# Substitutions in a nanobody directed at a response regulatory domain-containing protein

The target is a response regulatory domain-containing protein from unclassified Acidobacteriota.

Target sequence: MDKKLPVLVVDDEESLLQVIREALEGYGYRVDTATNCRDALSQIRHTPYEMVILDLLLPDMNGFVLSQEIGRIRPRLKERILFISAVLFGQTTVDHLNAMGAGFLSKPFETTSLVQAVNRISGLTPTA

Starting nanobody, numbered sequentially rather than by an antibody scheme: EVQLVESGGGLVQAGGSLRLSCVASGIILGDHILAWYRQPPGNERDWVATIIEGLTFYADSVKGRFTVSRDNAKNTLYLQMNSLEPEDTATYYCWDFFDNIWGQGTLVTVSS

Here is the predicted structure of the unmutated complex.
């Protein structure tokens, strides 16, 4: 009905990208994918996205650096990033990510948890 | 009250080394996600290196030459720069991801 901006998923694991795409498309999201930071940034420069799902470990840079660059190019996206990672971070790091309004999911995750996080982030509106 | 202050910049000959420091006040760096960026004259700010807990990451242009580290007892982030090239000339900034704060920068000039 209403026009919705797509979701960008950035992860170098192709099979995971397929799983995420299928889960999100099943809920009506449009999904683009990228397997590295350079491709992700190229897509972000050319396409407005609702949010980004971002693996912290990518072949060309870490996802925190990518999130800073995304925020430089598209300032509103900085607060609409869901981080995912197989790296076990300490609770302090996890608490910081969540306090910033960014989501974080540890791999492996349930697709229902992913969809719930995407719904929460995509439903964020500017404060009045 | 939260500040990051860089130091250690200066003029150095190509092939030389410098160590930059970034001292935090008003926060305890601990396990904060910290990074170094640089801004060459007339250009945009470029990422250099990141430290996340015990993990370090580097831009391709500096891999093998630069080393990022931190000393939590001194609440300080470091960047050891070896084999400097004229292209490394820039103002170097430290950045704290959690607080989204930057230092004032320290100028590094590498002469040929």
């Amino acid at each position: 009905m209403d026009k919705k901006l797509p979701v960008l998923v950035v992860d170098d694991e192709e099979s995971l990208l397929q799983v995420i795409r299928e889960a999100l498309e099943g809920y009506g999201y449009r999904v683009d994918t990228a397997t590295n930071c350079r491709d992700a940034l190229s897509q972000i420069r050319h396409t407005p996205y609702e949010m980004v799902i971002l693996d912290l470990l990518l072949p060309d840079m870490n996802g925190f650096v990518l999130s800073q660059e995304i925020g430089r190019i598209r300032p509103r996206l900085k607060e609409r990033i869901l981080f995912i990672s197989a790296v076990l971070f300490g609770q302090t790091t996890v608490d910081h990510l969540n306090a910033m309004g960014a989501g974080f999911l540890s791999k492996p995750f349930e697709t229902t948890s992913l969809v719930q996080a995407v719904n929460r982030i995509s439903g964020l509106t500017p404060t009045a | 009250e939260v500040q990051l202050v860089e130091s250690g910049g200066g003029l150095v000959q190509a092939g030389g080394s410098l160590r930059l420091s970034c001292v935090a006040s008003g926060i305890i760096l601990g396990d904060h996600i910290l990074a170094w960026y640089r801004q060459p004259p007339g250009n945009e700010r470029d990422w250099v290196a990141t430290i996340i807990e015990g993990l370090t990451f580097y831009a391709d242009s500096v891999k093998g030459r630069f080393t990022v580290s931190r000393d939590n007892a001194k609440n300080t982030l470091y960047l050891q720069m070896n084999s400097l090239e004229p292209e490394d000339t820039a103002t170097y900034y430290c950045w704290d991801f959690f607080d989204n704060i930057w230092g004032q920068g320290t100028l590094v000039t590498v002469s040929s």

Every structure and binding effect described here is a computational prediction, not a measurement.

## I52V

Under I52V, the interface with the target is predicted to become stronger. The starting design cannot be placed reliably on the target, whereas in this variant V52, in CDR2, rests against target F64 and F89. Valine keeps the branched, hydrophobic character of isoleucine with one carbon fewer, which may let it fit beside these rings. The variant becomes the incumbent, the best design so far and the basis for further substitutions.

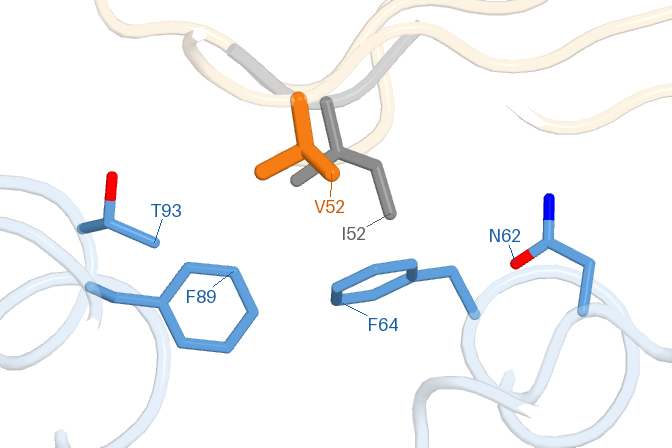
I52V near target N62, F64, F89 and T93, with the old side chain in gray, the new one in orange and target residues in blue. The close-ups each come from a single predicted structure, whose polar contacts are dashed; the description keeps to bonds found in a majority of the models.

## D31N

The predicted affinity with D31N shows no real departure from that of the incumbent, which is retained. In CDR1, D31 lies against target T92, while N31 only grazes target T92 and T93. The negative charge appears dispensable here.

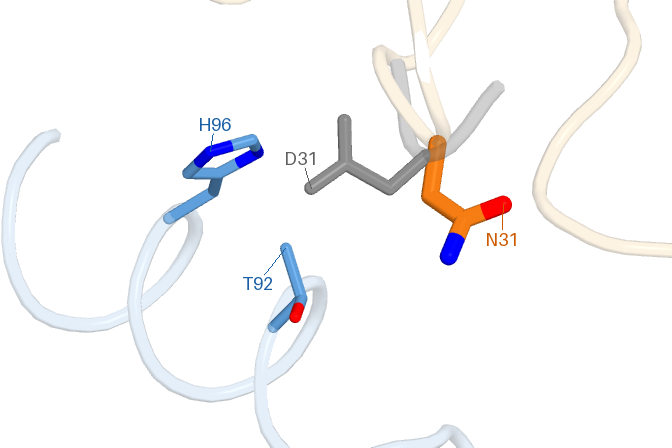
D31N beside target T92 and H96.

## N100D

After N100D, modelled binding of the target remains comparable. N100, in CDR3, makes marginal contact with target Q68, and D100 has no lasting partner, although binder L55 now meets target F89. An unpaired carboxylate presumably adds little, and the substitution is set aside.

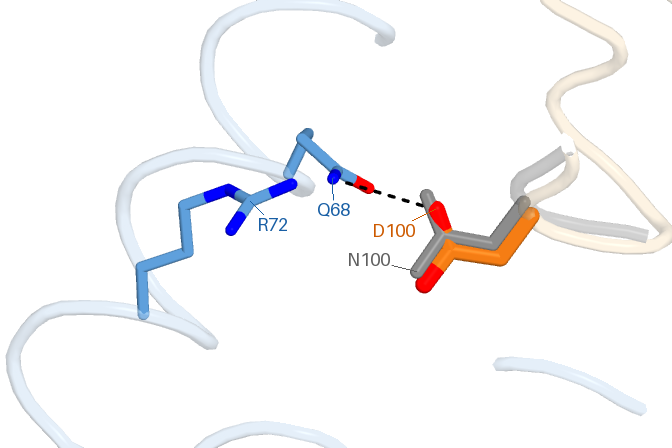
N100D with target Q68 and R72.

## T50S and F57M

With T50S and F57M, both in CDR2, the computed hold on the target is neither tighter nor looser. Serine keeps the hydrogen bond to target N62 but, lacking threonine's methyl group, gives up the packing against it. Binder position 57 shifts from target L57 to target M61 and N62, and binder F98 gains target L97. These gains and losses may cancel, and the incumbent stands.

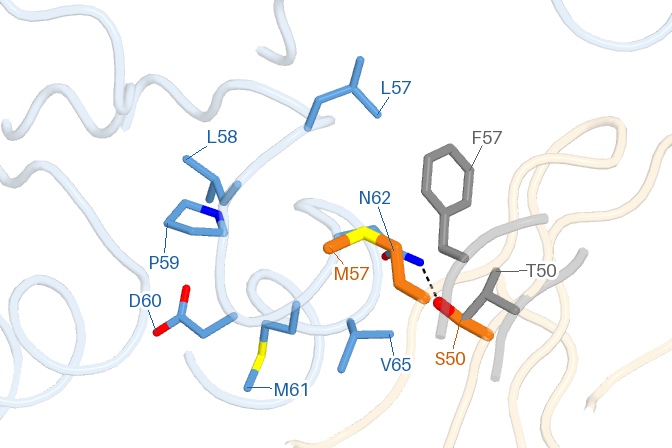
T50S and F57M beside the target stretch from L57 to N62, together with V65.

## F98H

As for F98H, the nanobody is expected to bind far worse. F98, in CDR3, sits against target H96 and M100, and with histidine in its place no dependable binding arrangement emerges. The smaller, more polar imidazole probably cannot replace a phenyl ring on this surface. F98 is retained.

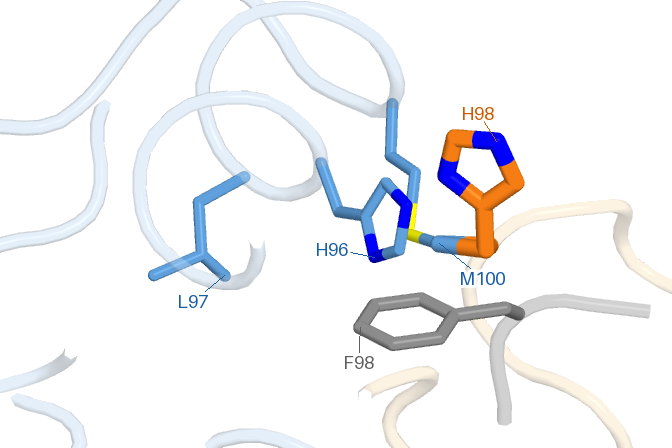
F98H facing target H96, L97 and M100.

## D31N and F57M

When D31N and F57M are combined, the predicted consequence is that binding improves. N31 lies against target T92, as D31 does, while binder position 57 exchanges target L57 for target N62 and F64. Since D31N alone is neutral on the same incumbent, the flexible methionine reaching target F64 is a plausible cause. However, F57M brings no gain alongside T50S, so its benefit seems to depend on the accompanying residues. Both substitutions enter the incumbent.

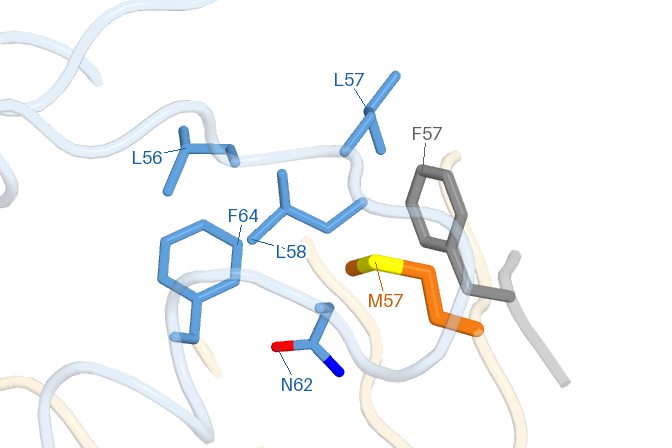
F57M among target L56, L57, L58, N62 and F64.

## T50S, M57Q and F98Y

Under T50S, M57Q and F98Y, the modelled interface becomes much weaker. S50 keeps its hydrogen bond to target N62, and Q57 bonds to that residue's side chain and backbone but leaves target F64. Y98 retains target H96 while losing target A99 and M100. In the framework, binder Y37 gains a hydrogen bond to target E69, and binder W47 parts from target N62. The new polar contacts apparently fail to repay the lost nonpolar packing, although no substitution can be blamed individually. None is kept.

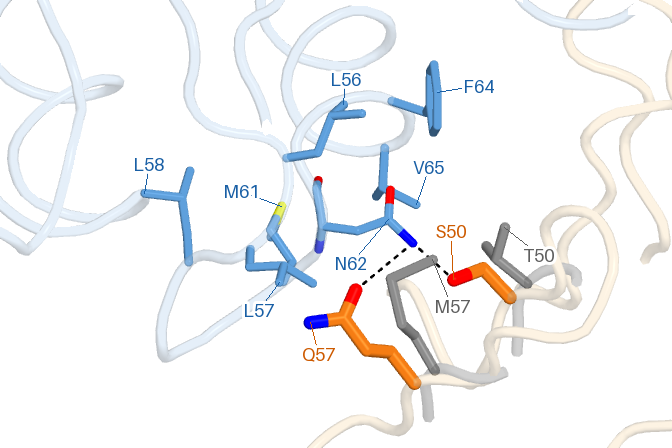
M57Q and T50S with nearby target residues, including L57, M61, N62 and F64.

## I33V

The computed affinity with I33V is an improvement over that of the incumbent. In CDR1, I33 contacts target F64 and L97, whereas V33 contacts only F64. Binder W47 also loses target N62, and binder M57 loses target F64. These losses do not explain the gain, although a smaller side chain may relieve crowding. V33 is carried forward.

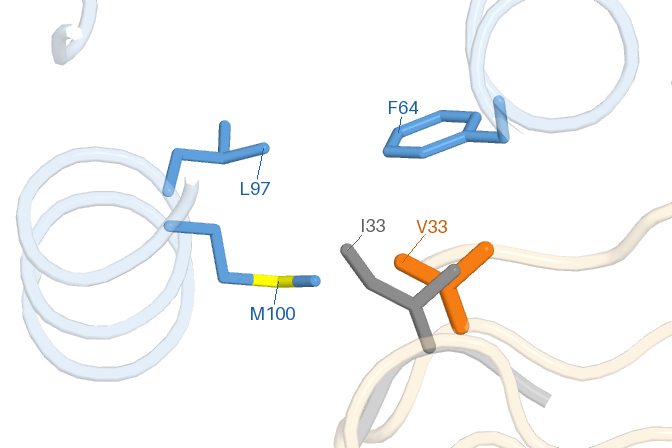
I33V next to target F64, L97 and M100.

## F97H

After F97H, predicted binding deteriorates. Binder F97, in CDR3, nestles among target F64, F83 and M100, and histidine keeps F64 and M100 but misses F83. New contacts elsewhere, from binder V33, E53 and L55 to target M100, T93 and F89 respectively, do not compensate. Placing a polar ring among these hydrophobic residues is probably costly, and F97 stays.

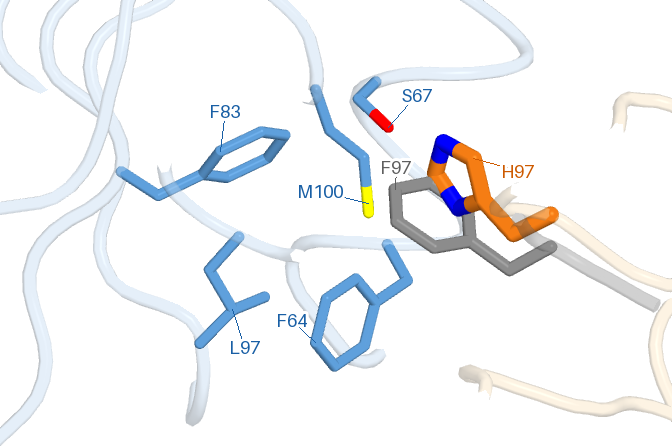
F97H amid target F64, S67, F83, L97 and M100.

## V52A, L55M and F97M

With V52A, L55M and F97M, the expected hold on the target is far looser. A52 keeps target F64 but no longer reaches F89, and M97 keeps target F64 and M100 but not F83. M55 settles against target L57 and F64, where L55 only skims target L57 and V87, and binder N31 gains a hydrogen bond to target T93. The lost contacts with aromatic rings plausibly outweigh these additions, though the individual effects cannot be separated. The variant is discarded.

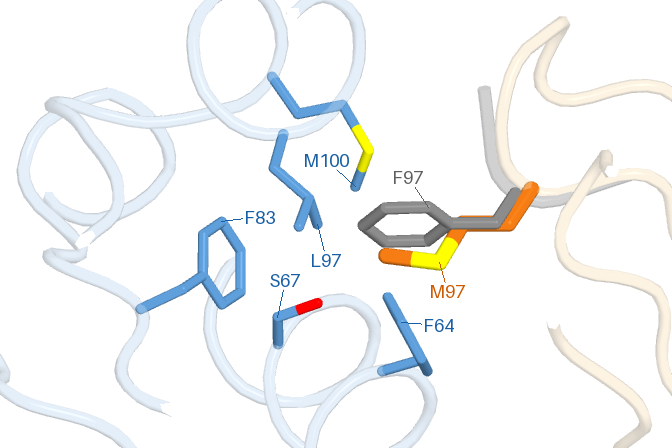
F97M with target F64, S67, F83, L97 and M100.

## N31E

As for N31E, the nanobody is predicted to bind about as well as before. N31 only brushes target T93 in the incumbent, while E31 leans on target T92 and forms a backbone hydrogen bond with target H96. The added contacts bring no evident advantage, suggesting that this position accepts acid and amide alike. N31 remains.

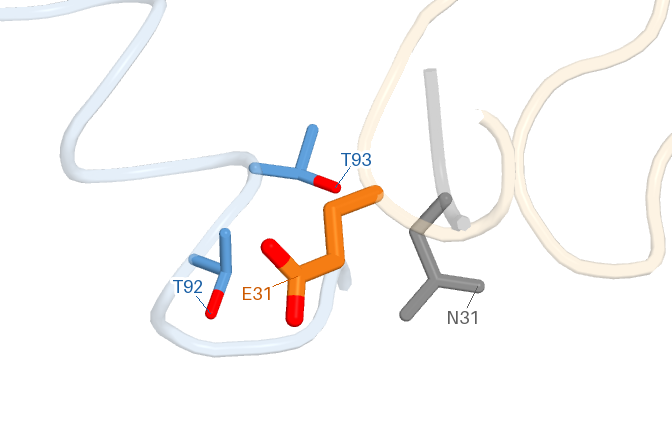
N31E alongside target T92 and T93.

## N100D in a later background

When N100D is made in the present incumbent, computed binding improves. Where N100 has only a glancing contact with target Q68, D100 forms a salt bridge with target K78. The same substitution is neutral, and lacks this partner, before D31N, F57M and I33V are adopted. Those changes may therefore seat the nanobody so that the opposite charges can meet. D100 joins the incumbent.

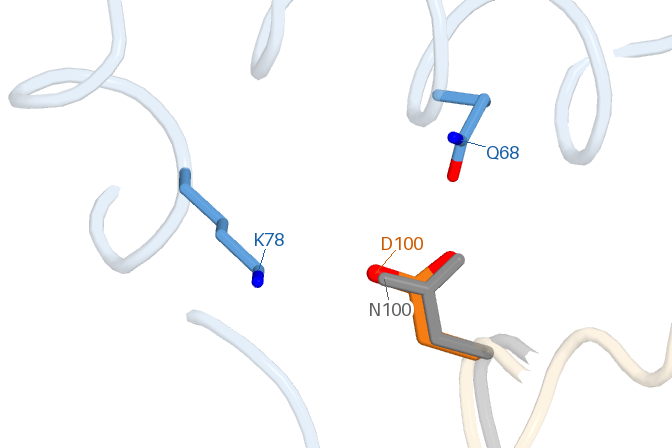
N100D with target Q68 and K78.

## V33I

Under V33I, which restores the original residue, the interface is expected to become weaker. Either side chain contacts target F64, but with isoleucine, binder W95 loses target F64 and binder F98 loses target L97, while binder L55 gains target V87. The extra carbon may hinder the approach of CDR3, in keeping with the earlier preference for valine. V33 is retained.

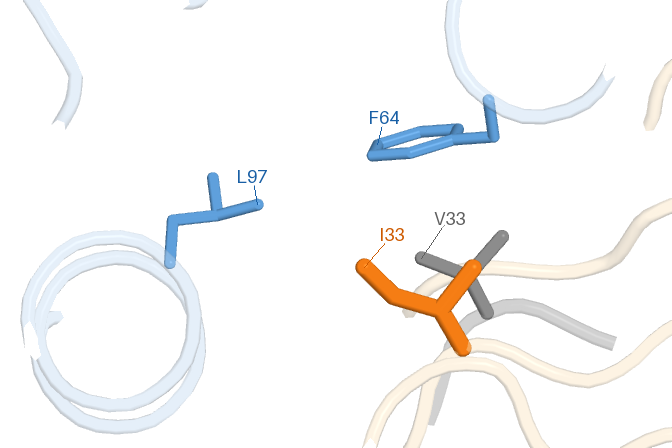
V33I beside target F64 and L97.

## F97M and F98S

The modelled affinity with F97M and F98S declines steeply from that of the incumbent. Beforehand, binder F97 engages target F64, F83 and M100, and binder F98 covers target T93, H96, L97 and M100. Without the two rings, the nanobody has no well-defined position on the target. The pair seems to act as a hydrophobic anchor, and both phenylalanines are kept.

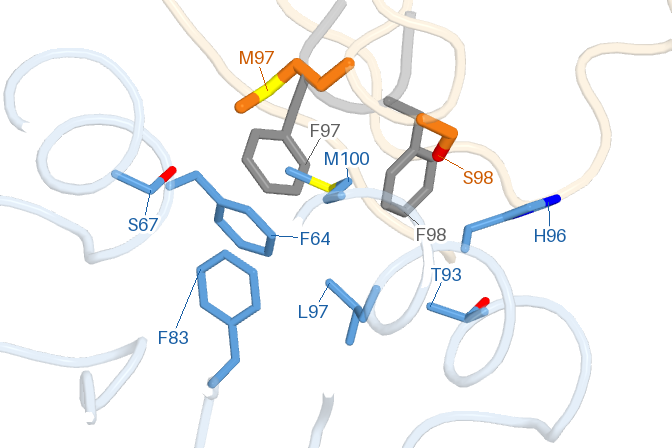
F97M and F98S opposite target residues including F64, F83, H96, L97 and M100.

## V52A and F97L

After V52A and F97L, predicted binding deteriorates sharply. A52 loses target F89 and scarcely reaches F64, while leucine at binder position 97 holds target F64 and M100 but not F83. Binder W47 and W95 also separate from target M61 and F64, respectively. Both replacements are nonpolar, so size and shape appear to matter beyond hydrophobicity, although the share of each substitution is unknown. Neither is adopted.

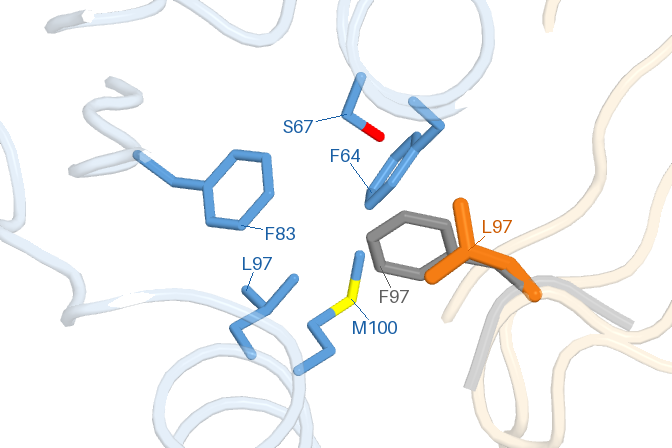
F97L among target F64, S67, F83, L97 and M100.

## G30S, T56L and D99E

With G30S, T56L and D99E, the computed hold on the target is tighter. The positions lie in CDR1, CDR2 and CDR3 respectively, and none has a persistent target contact before or after substitution, so the contacts leave the gain unexplained. An indirect effect on loop conformation is possible. All three pass into the incumbent together.

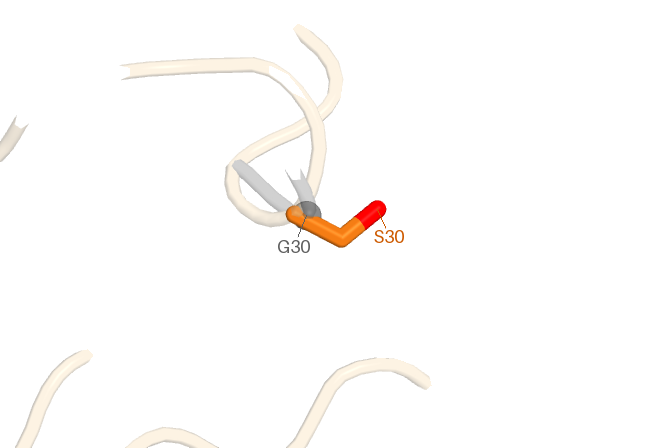
G30S, with no target residue near enough to be drawn.

## N31Y, H32V and E53V

As for N31Y, H32V and E53V, the nanobody ends up with far worse predicted binding. Y31 stays against target T92 and adds a backbone hydrogen bond with target T93, while V32 gives up the faint contact between H32 and target H96. In CDR2, E53 lies along target F89 and hydrogen-bonds to target T93 and the backbone of target G90. Valine has no side-chain group for such bonds and hardly reaches F89, and binder V52 also loses target F64. Removing E53 is thus a plausible cause, though it is not tested alone. The incumbent is unchanged.

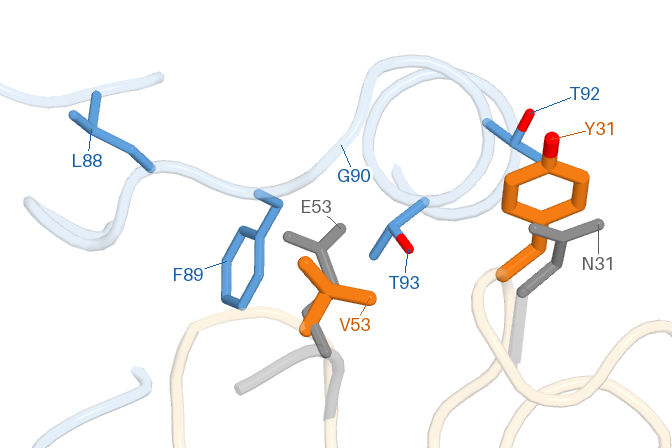
N31Y and E53V near target L88, F89, G90, T92 and T93.

## The final design and what the target favors

The best design overall carries G30S, D31N, I33V, I52V, T56L, F57M, D99E and N100D. It is predicted to bind far better than the starting nanobody, and its interface is modelled with confidence.

Final sequence: EVQLVESGGGLVQAGGSLRLSCVASGIILSNHVLAWYRQPPGNERDWVATIVEGLLMYADSVKGRFTVSRDNAKNTLYLQMNSLEPEDTATYYCWDFFEDIWGQGTLVTVSS

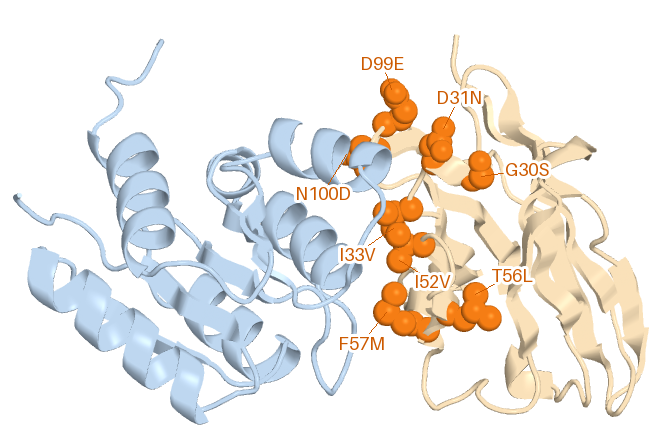
The final complex, with the target in pale blue, the binder in pale orange and side chains that differ from the start as orange spheres.

The predictions favor a closely fitted hydrophobic core around target F64. In CDR3, phenylalanine is preferred at binder position 97, against target F64, F83 and M100, and at position 98, against target H96, L97 and M100. No replacement tried at position 97 is seen to keep the contact with F83. Valine suits binder positions 33 and 52, both of which meet target F64, with V52 also reaching F89.

Around this core, the models favor polar side chains with definite partners: the hydroxyl of binder T50 for target N62, the carboxylate of binder E53 for target G90 and T93, and the charge of binder D100 for target K78. Further packing comes from binder M57 on target N62, binder W47 on target M61 and V65, and binder W95 and W102 on target Q68. Binder position 31, beside target T92, tolerates aspartate, asparagine or glutamate.

The predictions disfavor histidine in place of either CDR3 phenylalanine and isoleucine in place of either valine. They also disfavor the combinations that shrink V52, remove E53 or trade nonpolar packing for extra hydrogen bonds. A substitution that appears neutral, as N100D does at first, can still improve predicted binding once the rest of the interface has changed.